This site on a nuclease from an Actinomycetota bacterium posed a problem of mixed chemistry. Built largely from loops, it set acidic side chains and exposed backbone beside a few basic and nonpolar groups, all of which a binder had to accommodate while competing with water.

Target sequence: MMTKASAGLLMPSESDSPFTTFTWTGAARRPLTTARLLELTGHTPDTVVEVVDLQHFFRNVAYRQPWHDRQQARDVRKFERLLRVIERHLTDVQVYRVGTVRIDAYLVGRCGNDLTGLQTVLIET

Starting minibinder, 76 residues with three helices: NRLLRRLFRLLRFLRRAARGERERYRRARRRGRKEETRQAEEILDLLRQFFYFVKSQIRRNFPGAVNFDAFFRRRQ

Here is the predicted structure of the unmutated complex.
Amino acid sequence: MMTKASAGLLMPSESDSPFTTFTWTGAARRPLTTARLLELTGHTPDTVVEVVDLQHFFRNVAYRQPWHDRQQARDVRKFERLLRVIERHLTDVQVYRVGTVRIDAYLVGRCGNDLTGLQTVLIET
Amino acid sequence: NRLLRRLFRLLRFLRRAARGERERYRRARRRGRKEETRQAEEILDLLRQFFYFVKSQIRRNFPGAVNFDAFFRRRQ
């Protein structure tokens, strides 16, 4: 579901990066901390993490603008659909922005006893 | 190509401005200055929208000619 909804969609920043899915089996049995998030994702424990909500993360890509061409308008619709799919299938979704210049972004939600979602990369130099 | 170079100069300017506003945002948020944090985020959103607009103009006018990742990485 999320894999299909995100297929071919690129998250814009200074780069354009695809989304990939992940699942951390059983990880929803305890609350997710930033320390645990860093451990699960293989980042060092001192890595900077900013937590934002899902709507905030998509605020600049899921809104149509008057200057959008056809492709950009299609991308907005794809981002809107992706947001709906995430919200329909996952609960308690949070976005973990890990790092600063290269930001690994993890959109993490709960599905039963598992944590699952999408990851992408933002470049902000 | 003169137009392409000008558009990339604009992208670099917008990136620099966004970097400044990200620093302001982080400082204001850390200090609990809610109004300044909101203002910085609003400016950041405008800068990002302009950045995406310029990227879209490059893609429209020079389709397939540009890898944005490689271009920004090669800047010294």
């Amino acid at each position: 579901m999320m894999t299909k909804a995100s297929a071919g969609l690129l998250m814009p920043s200074e780069s354009d990066s695809p989304f990939t899915t992940f699942t951390w089996t059983g990880a929803a049995r305890r609350p997710l901390t930033t320390a645990r998030l860093l451990e699960l994702t293989g980042h060092t424990p001192d890595t900077v993490v900013e937590v934002v909500d899902l709507q905030h993360f998509f605020r600049n890509v899921a809104y149509r603008q008057p200057w959008h061409d056809r492709q950009q308008a299609r991308d907005v619709r794809k981002f809107e659909r992706l947001l709906r799919v995430i919200e329909r299938h996952l609960t308690d979704v949070q976005v973990y922005r890990v790092g600063t210049v290269r930001i690994d972004a993890y959109l993490v939600g709960r599905c039963g006893n598992d944590l699952t979602g999408l990851q992408t990369v933002l470049i902000e130099t | 190509n003169r137009l392409l170079r000008r558009l990339f100069r604009l992208l670099r300017f917008l990136r620099r401005a966004a970097r400044g506003e990200r620093e302001r945002y982080r400082r204001a948020r850390r200090r609990g200055r809610k109004e300044e944090t909101r203002q910085a985020e609003e400016i950041l959103d405008l800068l990002r929208q302009f950045f995406y607009f310029v990227k879209s103009q490059i893609r429209r006018n020079f389709p397939g000619a540009v890898n944005f990742d490689a271009f920004f990485r090669r800047r010294q």

All structures and binding effects described here were computed, not measured. Mutations always refer to the binder, and each candidate was made from the best design so far.

## Candidate 1

Asp45Tyr, Arg48Glu and Gln49Tyr changed helix 2. Asp45 had contacted target Arg59 and Asn60, Arg48 target Glu124, and Gln49 target Gln65. Binding was expected to decrease relative to the starting design.

Both tyrosines packed against the target, and Glu48 paired with target Arg59. However, two original salt bridges vanished and Glu48 lay near the like-charged target Glu124, which probably outweighed the gains.

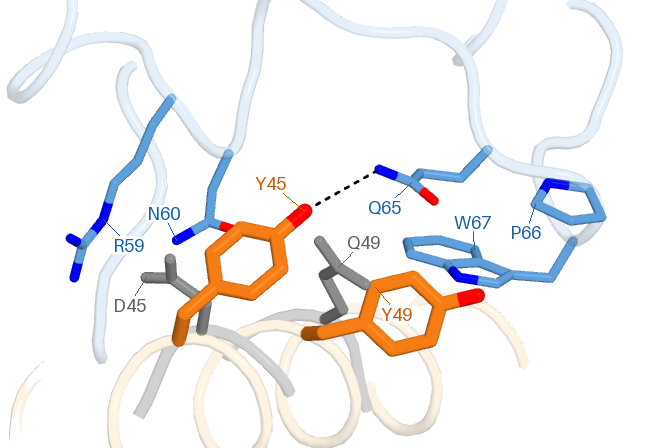
Gln49Tyr and Asp45Tyr, with old side chains gray, new ones orange, and target Arg59, Asn60, Gln65 and Trp67 blue. Only one of the repeated predictions is pictured each time, with dashes for its possible hydrogen bonds; the discussion ignores those that don't recur across predictions.

## Candidate 2

Arg29His, Gln49Tyr and Ser56Gln replaced a helix 1 salt bridge to target Glu50, packing against target Gln65, and a glancing contact with target Trp67 and Gln72. In the model, the binder appeared far worse at binding.

Tyr49 and Gln56 rested against target Gln65 and Gln72, but His29 found no partner, making the lost charge pair a possible cause.

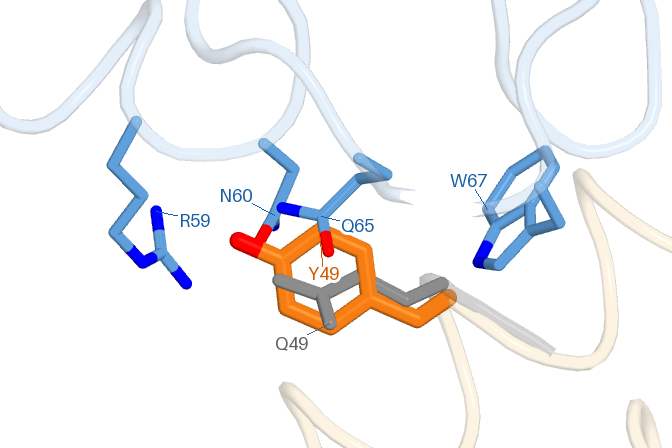
Gln49Tyr beside target Asn60, Gln65 and Trp67.

## Candidate 3

Glu41Tyr, Lys55Leu and Ser56Gln spanned helix 2, where Glu41 had bonded to target His56 and Arg59, and Lys55 to target Ser13 and Asp16. Predicted affinity was far lower than that of the starting design.

The binder could not be placed reliably. Removing two widely spaced salt bridges may have unmoored the helix.

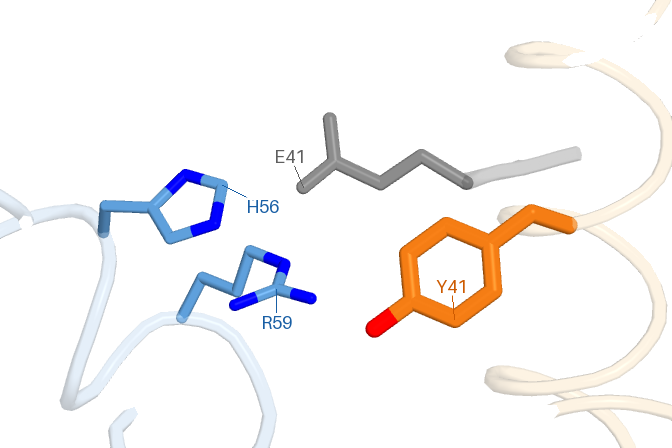
Glu41Tyr laid onto the earlier pose, near target His56 and Arg59.

## Candidate 4

Arg15His, Arg22Tyr and Phe51Trp came next. Arg15 and Phe51 had touched target Glu14, while Arg22 had held target Glu124 and Thr125. With these mutations, the modelled target was engaged less well.

His15 and Trp51 still reached target Glu14, but Tyr22 made no lasting contact. Both arginine salt bridges were gone, suggesting that this acidic patch preferred positive partners.

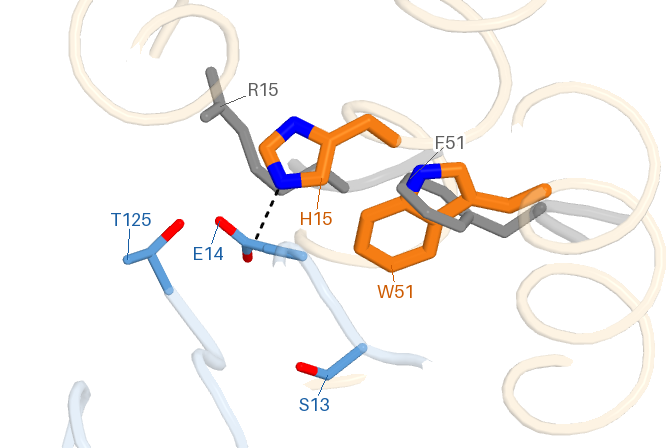
Arg15His and Phe51Trp with target Ser13, Glu14 and Thr125.

## Candidate 5

Glu41Tyr, Phe53Val and Arg59Glu altered helix 2. Glu41 had held target His56 and Arg59, Phe53 had leaned on target Trp67, and the binder's own Arg59 had paired with target Asp16. The result was predicted to be a much poorer binder.

No dependable arrangement emerged. Lost charge pairs, reduced packing and an acid facing target Asp16 could all have contributed.

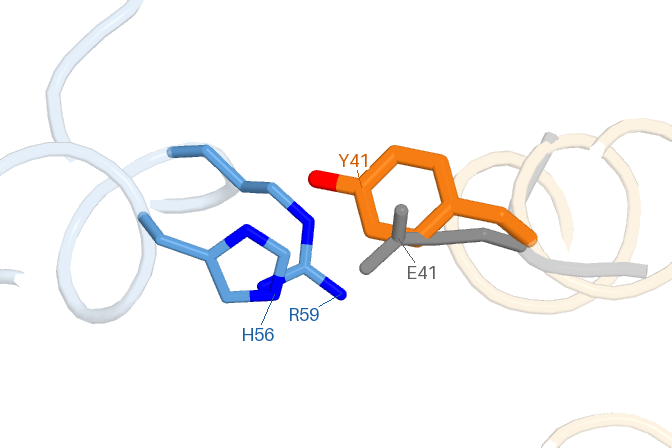
Glu41Tyr superimposed on the earlier pose, beside target His56 and Arg59.

## Candidate 6

Asp45Ser alone shortened a residue that had packed against target Arg59 and Asn60, forming a salt bridge and a hydrogen bond respectively. Binding was expected to decline.

Ser45 kept only the hydrogen bond. A small, neutral hydroxyl apparently could not replace the carboxylate's charge and packing.

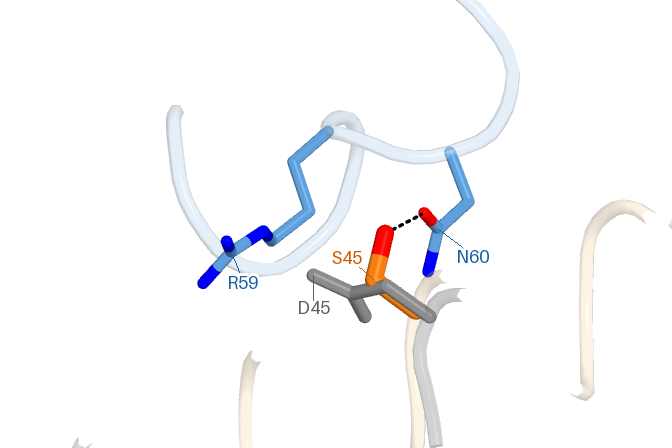
Asp45Ser with target Arg59 and Asn60.

## Candidate 7

Arg22Ile replaced the helix 1 arginine that had paired with target Glu124 and hydrogen-bonded to the backbone of target Thr125. In the model, this left the binder worse at binding.

Ile22 had no stable partner, and binder Arg29 and Glu41 each lost a bond. Like tyrosine earlier, isoleucine presumably lacked the necessary combination of reach and charge.

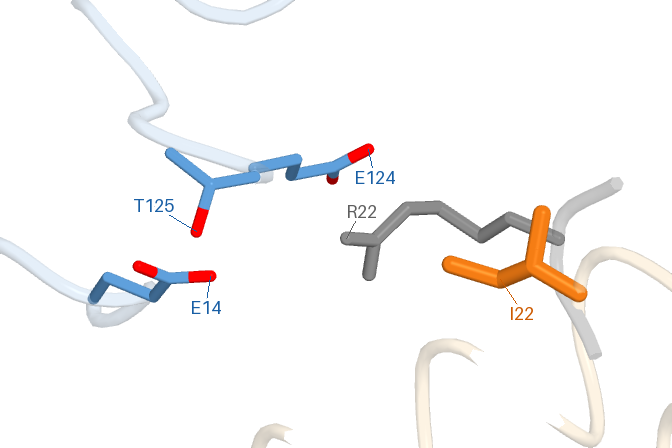
Arg22Ile near target Glu14, Glu124 and Thr125.

## Candidate 8

Arg29Glu, Glu41Gln and Arg60His changed the salt-bridge partners of target Glu50, Arg59 and Asp69, respectively. Computed affinity was lower than at the start.

Gln41 merely rested against target His56, and the other two disengaged. The missing charge pairs were a likely cause, though their shares could not be separated.

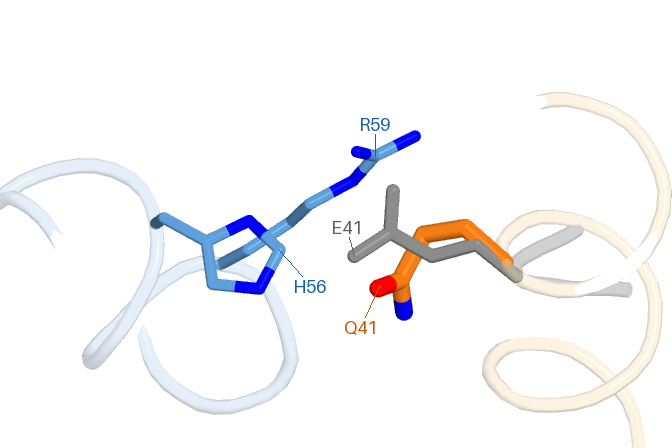
Glu41Gln beside target His56 and Arg59.

## Candidate 9

Arg15Lys, Gln49Lys and Phe51Leu revisited the two residues lying against target Glu14 and the glutamine beside target Gln65. With them in place, the target was predicted to be engaged less well.

Lys15 bonded to target Thr125 but left Glu14, while Lys49 and Leu51 only grazed the surface. Keeping the charge at position 15 seemed insufficient to preserve its contacts.

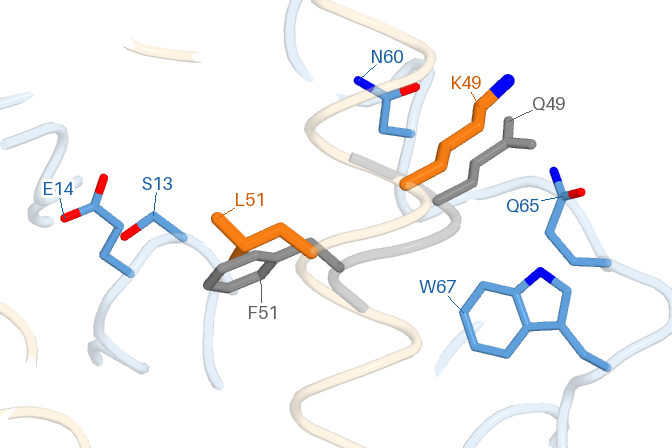
Gln49Lys and Phe51Leu with target Ser13, Glu14, Asn60, Gln65 and Trp67.

## Candidate 10

Phe50Gly, Tyr52Trp and Phe72Ser changed three aromatics. Phe50 had lacked a steady partner, Tyr52 had contacted target Pro12, and Phe72, on helix 3, had brushed target Glu14. This was predicted to be a better binder, and all three mutations were carried forward.

Trp52 packed against target Pro12, Asn60 and Val61 and bonded to the Ser13 backbone, while Ser72 bonded to the backbone of target Glu14. The broad indole ring plausibly fitted these loops better, although its effect was not isolated.

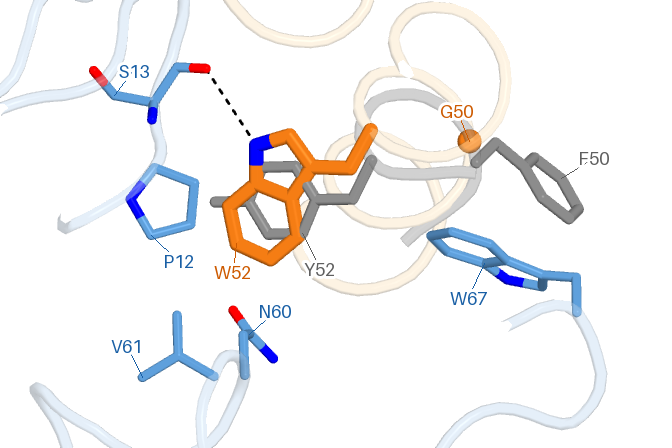
Tyr52Trp and Phe50Gly with target Pro12, Ser13, Asn60, Val61 and Trp67.

## Candidate 11

Arg26Met, Phe51Arg and Trp52Ala replaced an unengaged helix 1 residue, the ring against target Glu14, and the new tryptophan. Binding was expected to fall sharply relative to the best design so far.

The model gave no trustworthy placement. Stripping two adjacent aromatics probably removed much of the central packing.

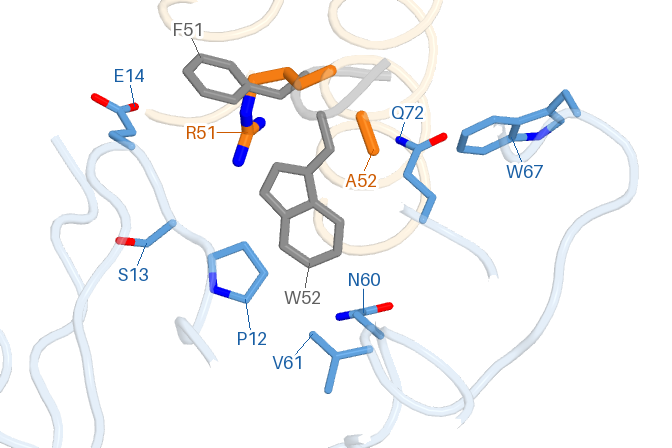
Trp52Ala and Phe51Arg with target Pro12, Glu14, Asn60 and Val61.

## Candidate 12

Arg19Thr, Trp52Leu and Phe53Val changed residues touching target Thr125, the Pro12 and Val61 patch, and Trp67, respectively. The modelled binder appeared far worse at binding.

Thr19 and Val53 kept their partners, but Leu52 no longer reached target Asn60 or Val61. Leucine was perhaps too small to span both loops.

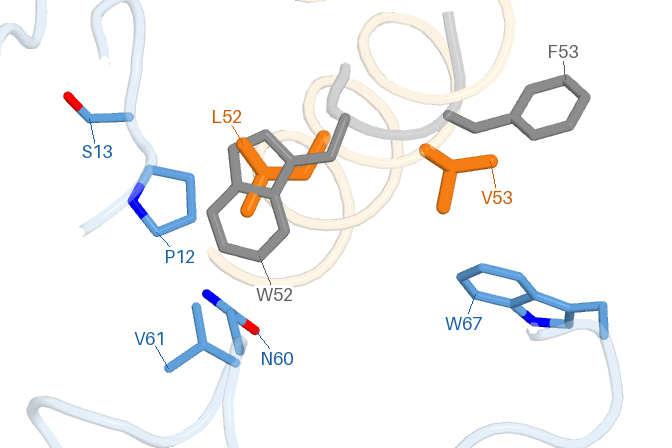
Trp52Leu and Phe53Val with target Pro12, Asn60, Val61 and Trp67.

## Candidate 13

Phe51Tyr, Arg59Glu and Ser72Val altered two contacts with target Glu14 and binder Arg59's salt bridge to target Asp16. Predicted affinity was lower than that of the best design so far.

Tyr51 added a backbone hydrogen bond, and Val72 lay against target Glu14 and Ile123. Glu59 disengaged, so the charge reversal may have outweighed those additions.

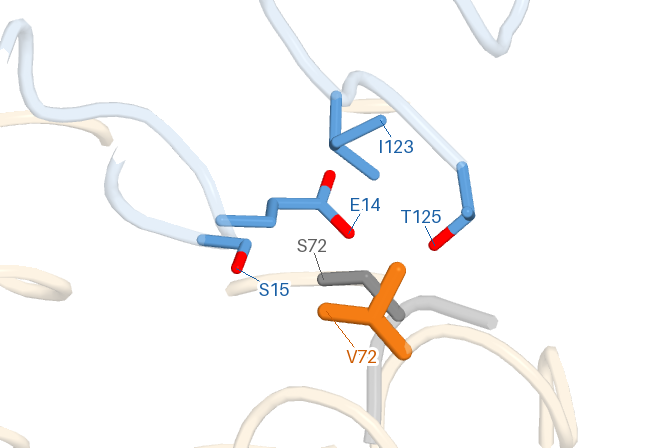
Ser72Val near target Glu14, Ser15, Ile123 and Thr125.

## Candidate 14

Tyr25Glu replaced a helix 1 tyrosine that had hydrogen-bonded to target Glu50. With it in place, the modelled target was held less well.

Glu25 made no lasting contact, and binder Arg22 and Arg29 lost their salt bridges. Repulsion from target Glu50 may have disturbed this stretch of helix.

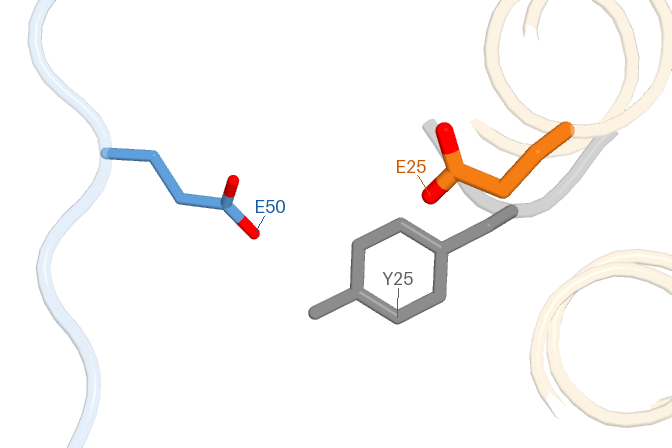
Tyr25Glu with target Glu50.

## Candidate 15

Phe53Tyr added a hydroxyl to the helix 2 ring lying against target Trp67. It was predicted to give a better binder and was carried forward.

Tyr53 kept that packing without a new hydrogen bond to the target. Binder Gln49 shifted toward target Trp67, and other contacts came and went, but none clearly explained the gain.

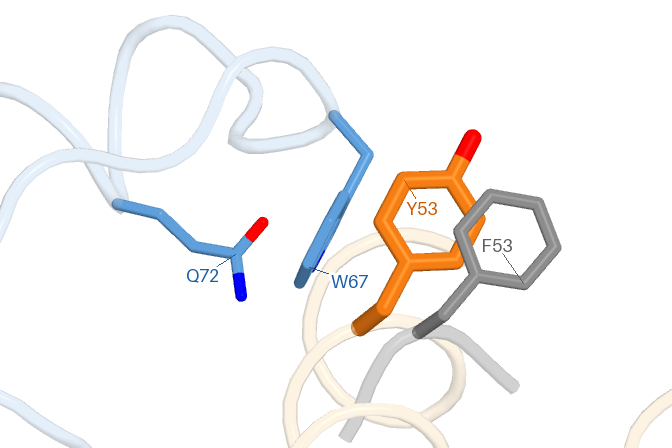
Phe53Tyr beside target Trp67 and Gln72.

## Candidate 16

Ser72Phe restored the original residue where serine had hydrogen-bonded to target Glu14. Binding was expected to stay about level, and serine was retained.

Phe72 had no stable contact. The serine's bond therefore seemed dispensable, hinting that candidate 10 owed more to its other mutations.

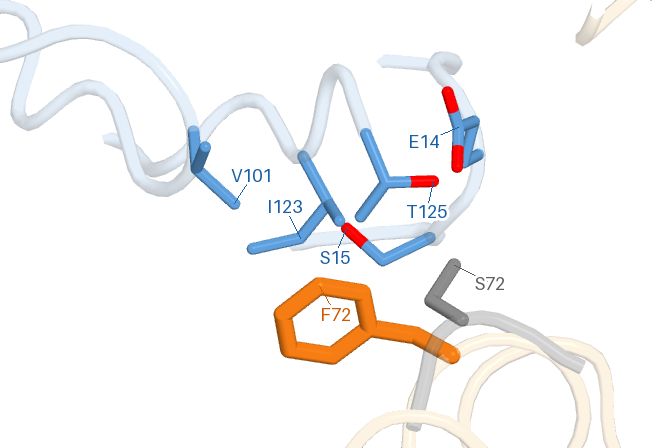
Ser72Phe near target Glu14, Val101 and Ile123.

## Candidate 17

Arg48Met, Ser56Arg and Phe71Trp followed. Arg48 had paired with target Glu124 despite nearby target Arg59 and Arg97, Ser56 had contacted target Asp69 and Gln72, and Phe71 had skimmed target Glu14. The prediction was for a poorer binder.

Met48 made only faint contact, Arg56 kept just the packing against target Gln72, and Trp71 was unengaged. Relieving repulsion apparently did not repay the lost polar bonds.

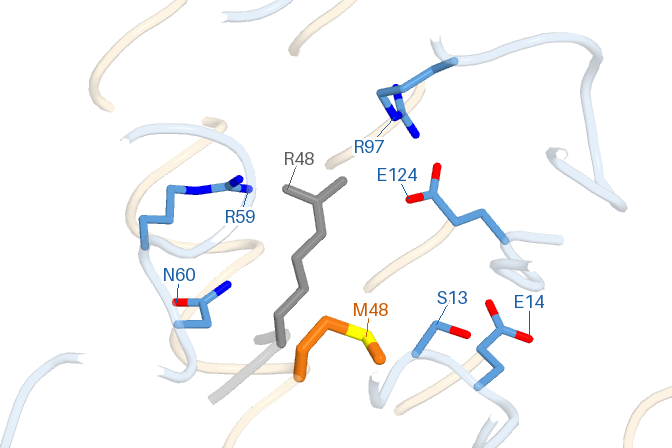
Arg48Met with target Glu14, Arg59, Arg97 and Glu124.

## Candidate 18

Tyr25Gln, Phe68His and Arg75Asp changed the partner of target Glu50, a helix 3 ring grazing target Glu14 and Asp16, and a loop residue against target Val101 and Thr125. In the model, binding appeared far worse.

The binder sat differently, with none of the new residues in steady contact. Losing peripheral contacts may have allowed the shift.

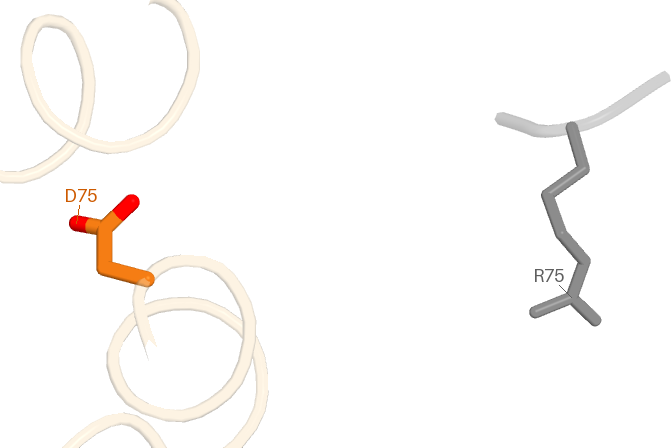
Arg75Asp, with the old binder laid onto the new pose and no target residue close enough to draw.

## What the predictions favored

Candidate 15 was the best overall, carrying Phe50Gly, Tyr52Trp, Phe53Tyr and Phe72Ser. Its interface was confidently modelled, and it was predicted to bind far better than the starting design.

Final sequence: NRLLRRLFRLLRFLRRAARGERERYRRARRRGRKEETRQAEEILDLLRQGFWYVKSQIRRNFPGAVNFDAFSRRRQ

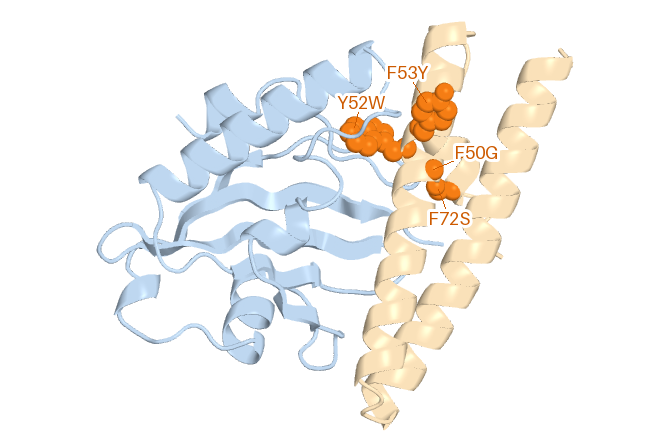
The final complex, with the target pale blue, the binder pale orange, and side chains that differ from the start as orange spheres.

The predictions favored an aromatic centre on helix 2: Phe51 against target Ser13 and Glu14, Trp52 against target Pro12, Val61, His68 and Gln72, and Tyr53 against target Trp67.

Around it, they favored complementary charges. Binder Arg22 and Arg48 met target Glu124, binder Lys55 and Arg59 met target Asp16, and binder Glu41 and Asp45 met target Arg59. Tyr25 supplied a neutral hydrogen-bond donor for target Glu50, while position 72 accepted serine or phenylalanine.

The changes to avoid were shrinking the central aromatics, placing acids opposite target acids, and trading salt bridges for bulk. Single mutations supported Arg22, Tyr25, Asp45 and Tyr53 most directly, while the other preferences were inferred from combined changes.